# Reading a minibinder's interface with a Clostridium spore coat protein

A phenylalanine on one helix of this Clostridium spore coat protein offers its aromatic ring to an approaching binder. To one side lie a loop and a pair of acidic side chains; to the other stretches a helical surface that mixes leucines with charged residues. The starting design, a helical minibinder of 92 residues, meets this site with its third and fourth helices. No experiments lie behind this account: the structures and the effects on binding are all computational predictions.

Target sequence: MNDVTKFTPHETLELHELLNTGVLGVKKLNATIGMVQDEELKQFMQTTLNTKKSSVNDIQSTVSKIQNV

Starting binder: SFLNKVRKLAKMQKAAYGDEEKLKTVYKFLEELRKEASDPKVKQLIENLMQLVRIAIRLAKAGSPDFAIIHNTMGDLIEILAKRVKILESLQ

Structure prediction before any mutation:
């Protein structure tokens, strides 16, 4: 059975919502960066994409720990 | 509440499409939110939004075709900010 002693049901739901939002954000940035002509905006979006990928990895790691407990 | 101010920011940003003067007002509002924010990740999100709005002001002034993209990107970051603030307030 699931044993989620570190997080409440509410906290677990919030974490999954953050993961889903993050994954969609990465897909959206990937799809749109190539359309940008302004170099400063493109660089901002590339930096944001890299940061989001790192954040998604951290959230996924946390979700995996909850599921393995 | 701070969440209500972030929701006001969202309305201000939606109304500021292509409008250099309204975008300057958005920038000033973000400066005030940054002063109020205590969480480091919230501060960083606000700083990222401020950088993006500065670029948006330049693109609006130039009539750049990229404005639709930057406007949507600002909206996405504001939504992320609102979600993080909502989570922080729910932990109180």
């Amino acid at each position: 059975m699931n044993d989620v002693t570190k997080f409440t049901p509410h906290e677990t739901l919030e974490l999954h919502e953050l993961l889903n939002t993050g994954v969609l954000g990465v897909k959206k940035l990937n799809a749109t960066i190539g359309m940008v002509q302004d170099e400063e905006l493109k660089q901002f979006m590339q930096t944001t994409l890299n940061t989001k990928k790192s954040s998604v990895n951290d959230i996924q790691s946390t979700v995996s720990k909850i599921q393995n407990v | 509440s701070f969440l209500n101010k972030v929701r006001k920011l969202a309305k201000m940003q939606k109304a500021a499409y292509g409008d250099e003067e309204k975008l300057k007002t958005v920038y000033k509002f973000l400066e005030e939110l940054r002063k109020e924010a205590s969480d480091p990740k919230v501060k960083q999100l606000i700083e990222n939004l401020m950088q993006l709005v500065r670029i948006a002001i330049r693109l609006a002034k130039a009539g750049s075709p990229d404005f639709a993209i930057i406007h949507n990107t600002m909206g996405d970051l504001i939504e992320i900010l609102a979600k993080r603030v909502k989570i922080l307030e729910s932990l109180q």

That phenylalanine is target F44, surrounded by binder N48, Q51, L52 and L77. Each mutant is compared with the baseline, meaning the best design so far, which at first is the starting binder.

## D66G

Binder D66, on helix 4, rests against target V36 and Q37 and hydrogen-bonds to the loop backbone at Q37 and D38. With glycine here, the modelled interface deteriorates sharply. The mutant has no reliable predicted placement on the target. Glycine removes the hydrogen-bonding side chain and also tends to loosen helices, and either could contribute. D66 stays.

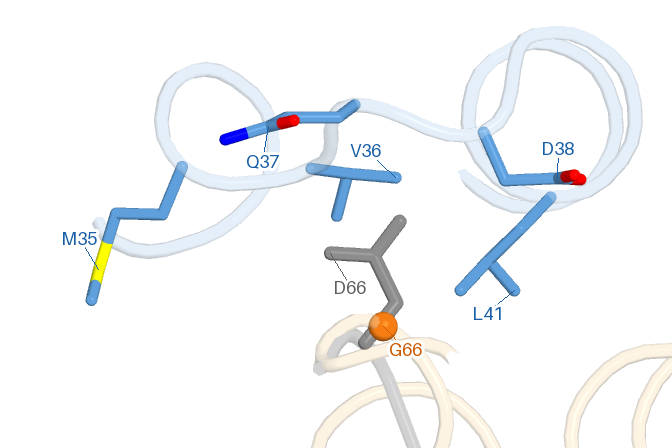
D66G overlaid on the earlier pose, with the old side chain in gray, the new residue in orange, and target M35, V36, Q37, D38 and L41 in blue. Here and below, any dashes link polar atoms that lie close in one sampled model; the description keeps to bonds found in a majority of the models.

## L59A

On helix 3, binder L59 lies against target D38. Shortening it to alanine makes the modelled interface much worse, and no dependable binding arrangement emerges. The leucine probably fills space beside the target loop that a methyl group cannot reach. The baseline is unchanged.

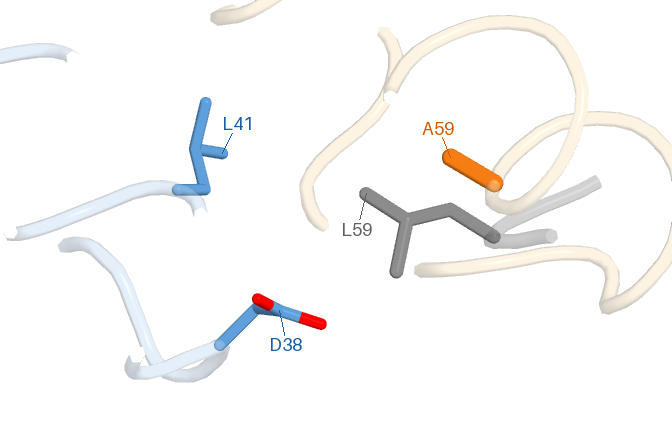
L59A beside target D38 and L41.

## D66T

Threonine now replaces binder D66, the aspartate that bonds to the target loop. The modelled interface deteriorates severely, leaving the binder's position uncertain. Threonine can form hydrogen bonds, so polarity alone seems insufficient. Together with the glycine result, this suggests that the loop suits the reach and charge of aspartate, which is retained.

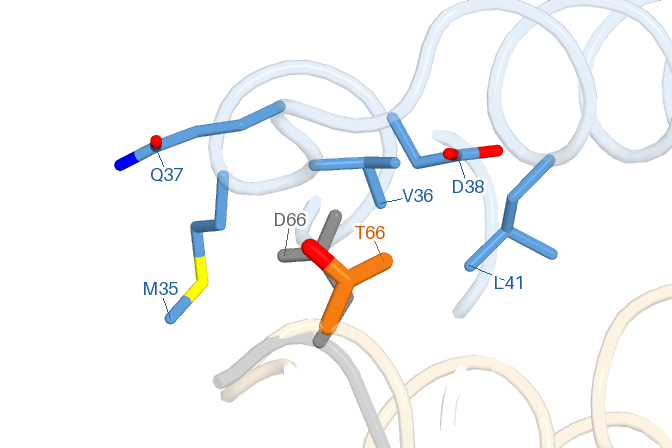
D66T overlaid on the earlier pose, near target M35, V36, Q37, D38 and L41.

## R58E

Binder R58, on helix 3, forms salt bridges with target D38 and E40, and glutamate reverses its charge. The result is a large deterioration of the modelled interface. There is no trustworthy complex to inspect, but repulsion in place of attraction is the likely cause. The baseline keeps arginine.

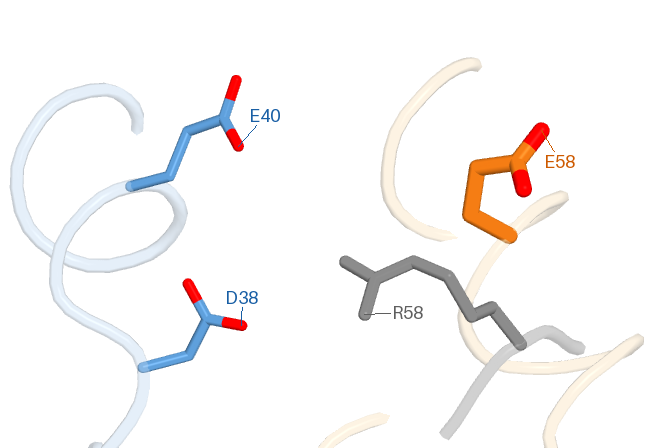
R58E with target D38 and E40.

## L59Q

This substitution trades binder L59, which leans on target D38, for a polar side chain of similar bulk. The modelled interface deteriorates, though less than with alanine. Again the binder cannot be placed with confidence. The two mutants suggest that both size and nonpolar character matter here, and L59 remains.

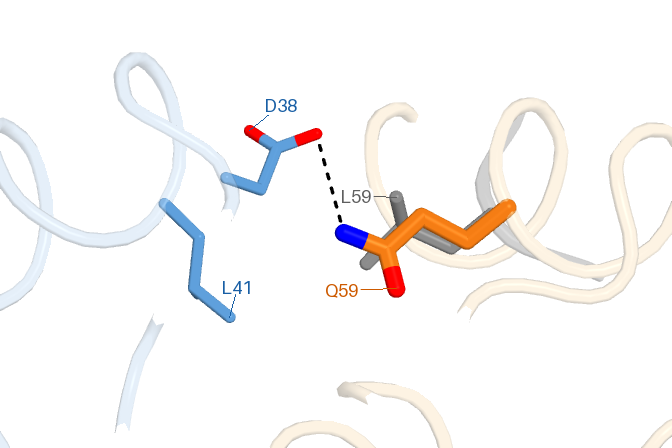
L59Q beside target D38 and L41.

## I70A

Binder I70, on helix 4, contacts target L41. When it is trimmed to alanine, the modelled interface improves. A70 still touches L41, while binder I55 gains contact with target F44 and binder L91 with target F7. A smaller side chain may let the helices settle more closely, and alanine also favors helix formation. I70A enters the baseline.

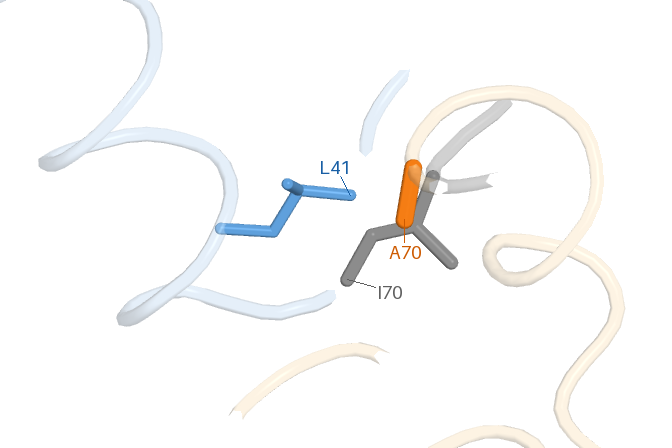
I70A next to target L41.

## D76H

Histidine replaces binder D76, a helix 4 residue that lies along target K28 and forms a salt bridge with it. The modelled interface gets worse. H76 still touches K28, but the salt bridge is gone, as are the contacts of binder K86 with target E14 and binder L91 with target F7. A mostly neutral histidine is presumably a poorer partner for lysine, and D76 is kept.

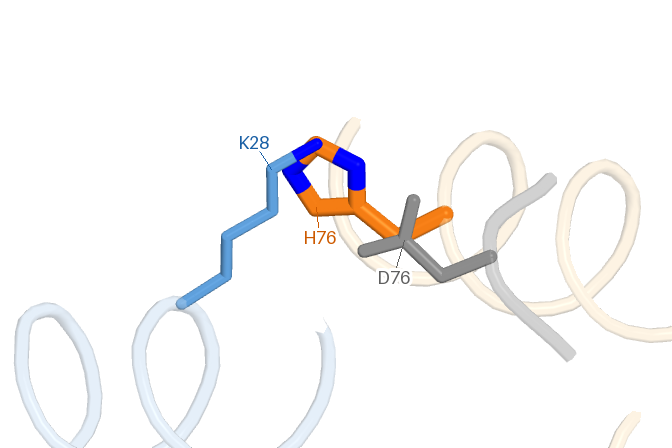
D76H next to target K28.

## I87F

Near the end of helix 4, binder I87 touches target M1, E14, L15 and L18 in the baseline. Phenylalanine here improves the modelled interface greatly. The ring keeps E14, L15 and L18 and reaches target F7 in place of M1. Elsewhere, binder R84 gains contact with target L18, while binder R54 loses its salt bridge to target E40. The broad aromatic face probably covers this largely nonpolar patch more fully. The baseline becomes I70A+I87F.

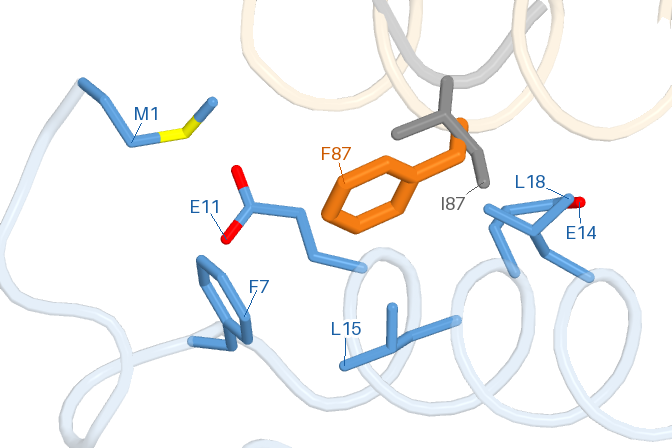
I87F among target M1, F7, E11, E14, L15 and L18.

## L52Q

Binder L52, on helix 3, sits against the ring of target F44. On changing it to glutamine, the modelled interface deteriorates markedly. Q52 still meets F44, but binder L77 no longer does, and binder R84 loses its hydrogen bond to target S55. A restored bridge from binder R54 to target E40 and a contact from binder I80 to target K52 do not compensate. Burying an amide without a hydrogen-bond partner is a plausible cost. L52 stays.

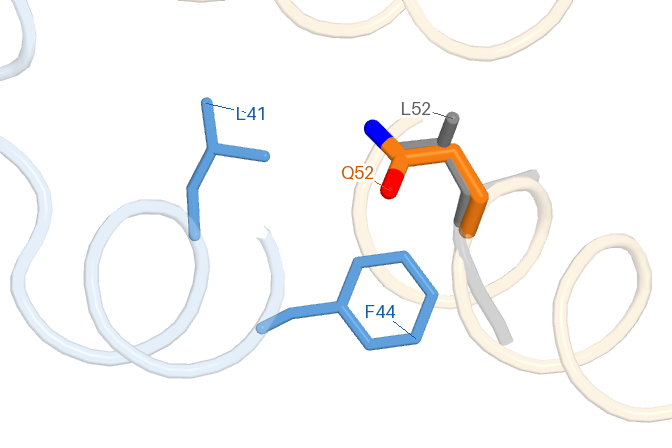
L52Q with target L41 and F44.

## T73F

Binder T73, on helix 4, only grazes target L29 and M45, and phenylalanine adds considerable bulk. The modelled interface deteriorates steeply. F73 contacts target L29, F44, M45 and T48, yet binder E79 and I80 lose target T21, and binder K83 loses target L18. The ring may act as a wedge, gaining local contact while lifting the helix farther along. The substitution is dropped.

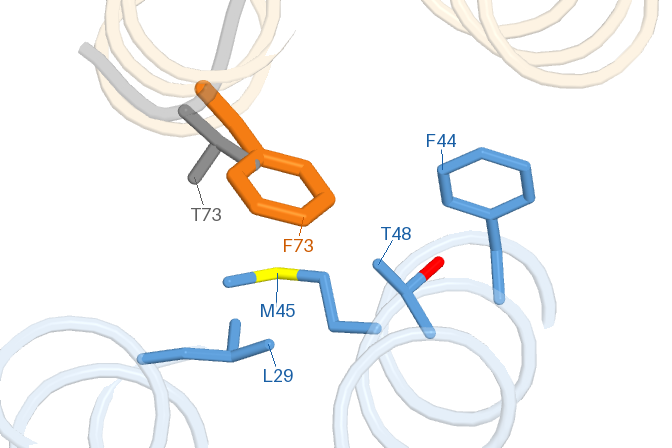
T73F among target L29, F44, M45 and T48.

## L88F

Binder L88, on helix 4, makes no consistent contact with the target. With phenylalanine in its place, the modelled interface is essentially unchanged. F88 finds no lasting partner either, probably because this position is poorly oriented toward the target. The baseline keeps leucine.

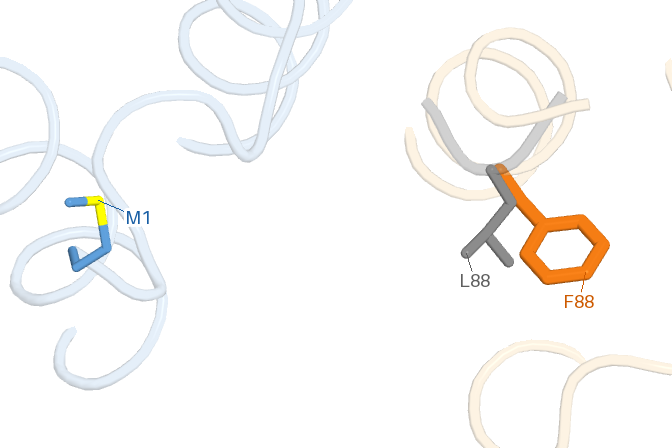
L88F with target M1.

## R84K

Lysine replaces binder R84, which reaches from helix 4 to touch target L18 and hydrogen-bond to S55. The modelled interface holds about level. K84 keeps the L18 contact without the hydrogen bond, suggesting that this bond contributes little. R84 is carried forward.

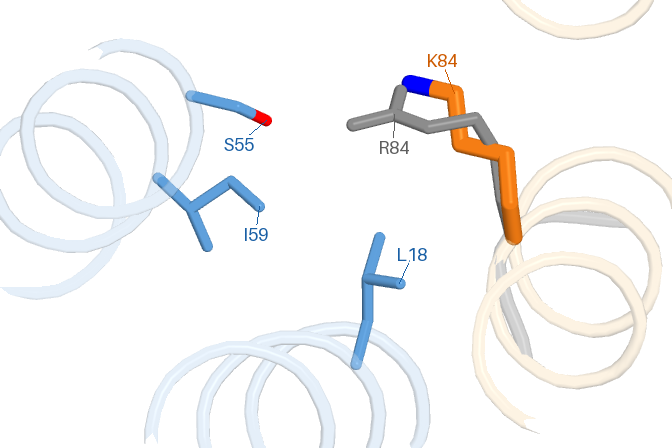
R84K near target L18, S55 and I59.

## L52Y

Binder L52, the leucine against target F44, now becomes tyrosine. Little changes in the quality of the modelled interface. Y52 contacts target L41, F44 and M45 and hydrogen-bonds to T48. Binder L77 shifts from target F44 to T48, and binder R54 regains target E40. Because L77 leaves F44 in both position 52 mutants, that loss alone cannot explain the glutamine result. More likely the position needs a substantial nonpolar surface, which leucine and tyrosine both supply. The baseline retains L52.

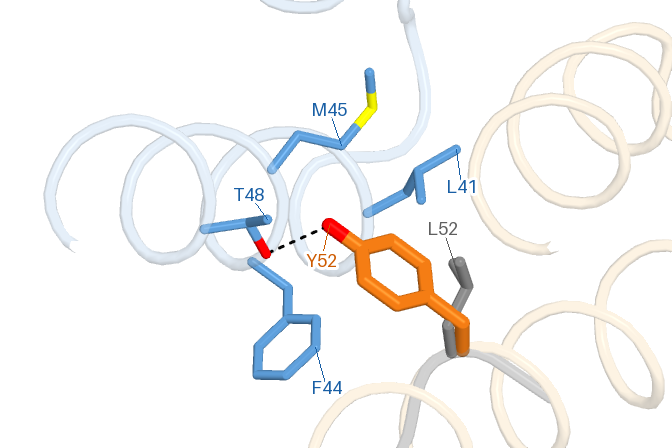
L52Y among target L41, F44, M45 and T48.

## L45E

Binder L45, on helix 3, just brushes target K52. Swapping it for glutamate improves the modelled interface. E45 forms a salt bridge with K52, binder L77 gains target T48, and binder I80 also reaches K52. Binder R84 now lies close to that same positive lysine, but the new charge pair appears to outweigh any repulsion. The baseline becomes L45E+I70A+I87F.

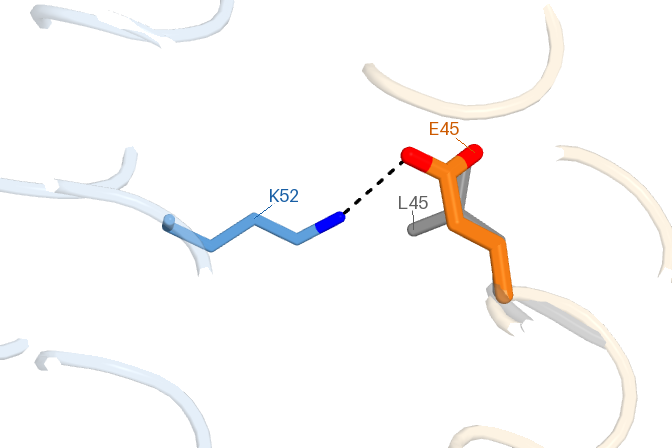
L45E next to target K52.

## K83Q

Binder K83, on helix 4, forms a salt bridge with target E17 and rests on L18 and T21. With glutamine, the modelled interface neither improves nor deteriorates appreciably. Q83 touches E17, L18 and T21 and hydrogen-bonds to E17, so a long, neutral polar side chain apparently serves about as well. K83 stays.

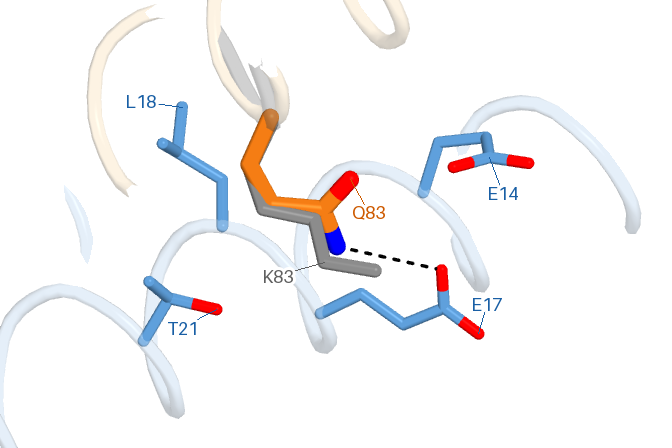
K83Q near target E14, E17, L18 and T21.

## F87D

Aspartate replaces binder F87, the ring covering target F7, E14, L15 and L18. A large deterioration of the modelled interface follows. D87 holds no stable contact. Farther away, binder E45 loses its salt bridge to target K52, binder D76 its packing against target K28, and binder L77 its contact with target T48. A short acid probably leaves the nonpolar patch uncovered and may repel E14. F87 is kept.

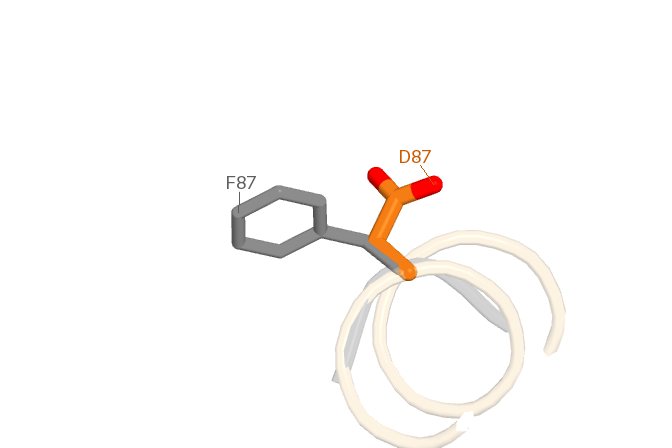
F87D with the earlier binder overlaid on the new pose and no target residue near enough to draw.

## L45E+I70A+I87F

The best design overall carries these three substitutions, and its modelled interface is confidently predicted and greatly improved over the start.

Final binder: SFLNKVRKLAKMQKAAYGDEEKLKTVYKFLEELRKEASDPKVKQEIENLMQLVRIAIRLAKAGSPDFAIAHNTMGDLIEILAKRVKFLESLQ

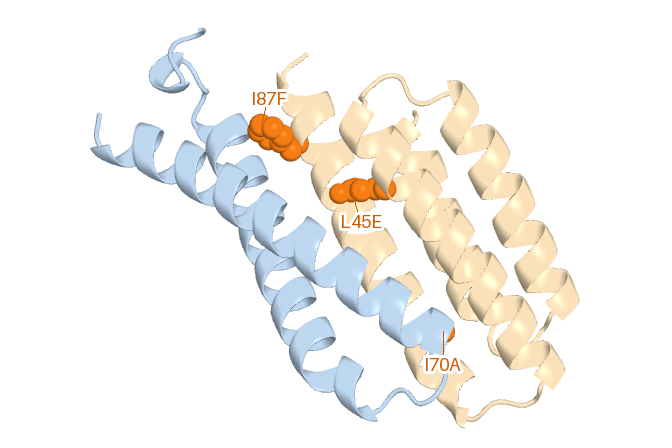
The whole final complex, with the target in pale blue, the binder in pale orange, and the side chains of L45E, I70A and I87F as orange spheres.

## What this target wants from a binder

The predictions favor nonpolar cover in two places. Target F44 suits leucine or tyrosine at binder position 52, with I55 and L77 alongside. The patch around target F7, L15 and L18 prefers phenylalanine at binder position 87. Glutamine at 52 and aspartate at 87 are choices to avoid.

At the target loop, the predictions favor aspartate at binder position 66 for backbone hydrogen bonds and leucine at 59 for packing. They also favor complementary charges: binder R58 against target D38 and E40, binder D76 against target K28, and binder E45 against target K52. Binder positions 83, 84 and 88 tolerate the substitutions tried.

Finally, the predictions favor small side chains where helix 4 passes target L41 and M45, with alanine preferred to isoleucine at binder position 70 and threonine to phenylalanine at 73. Extra bulk there is expected to weaken binding, even when it adds local contacts.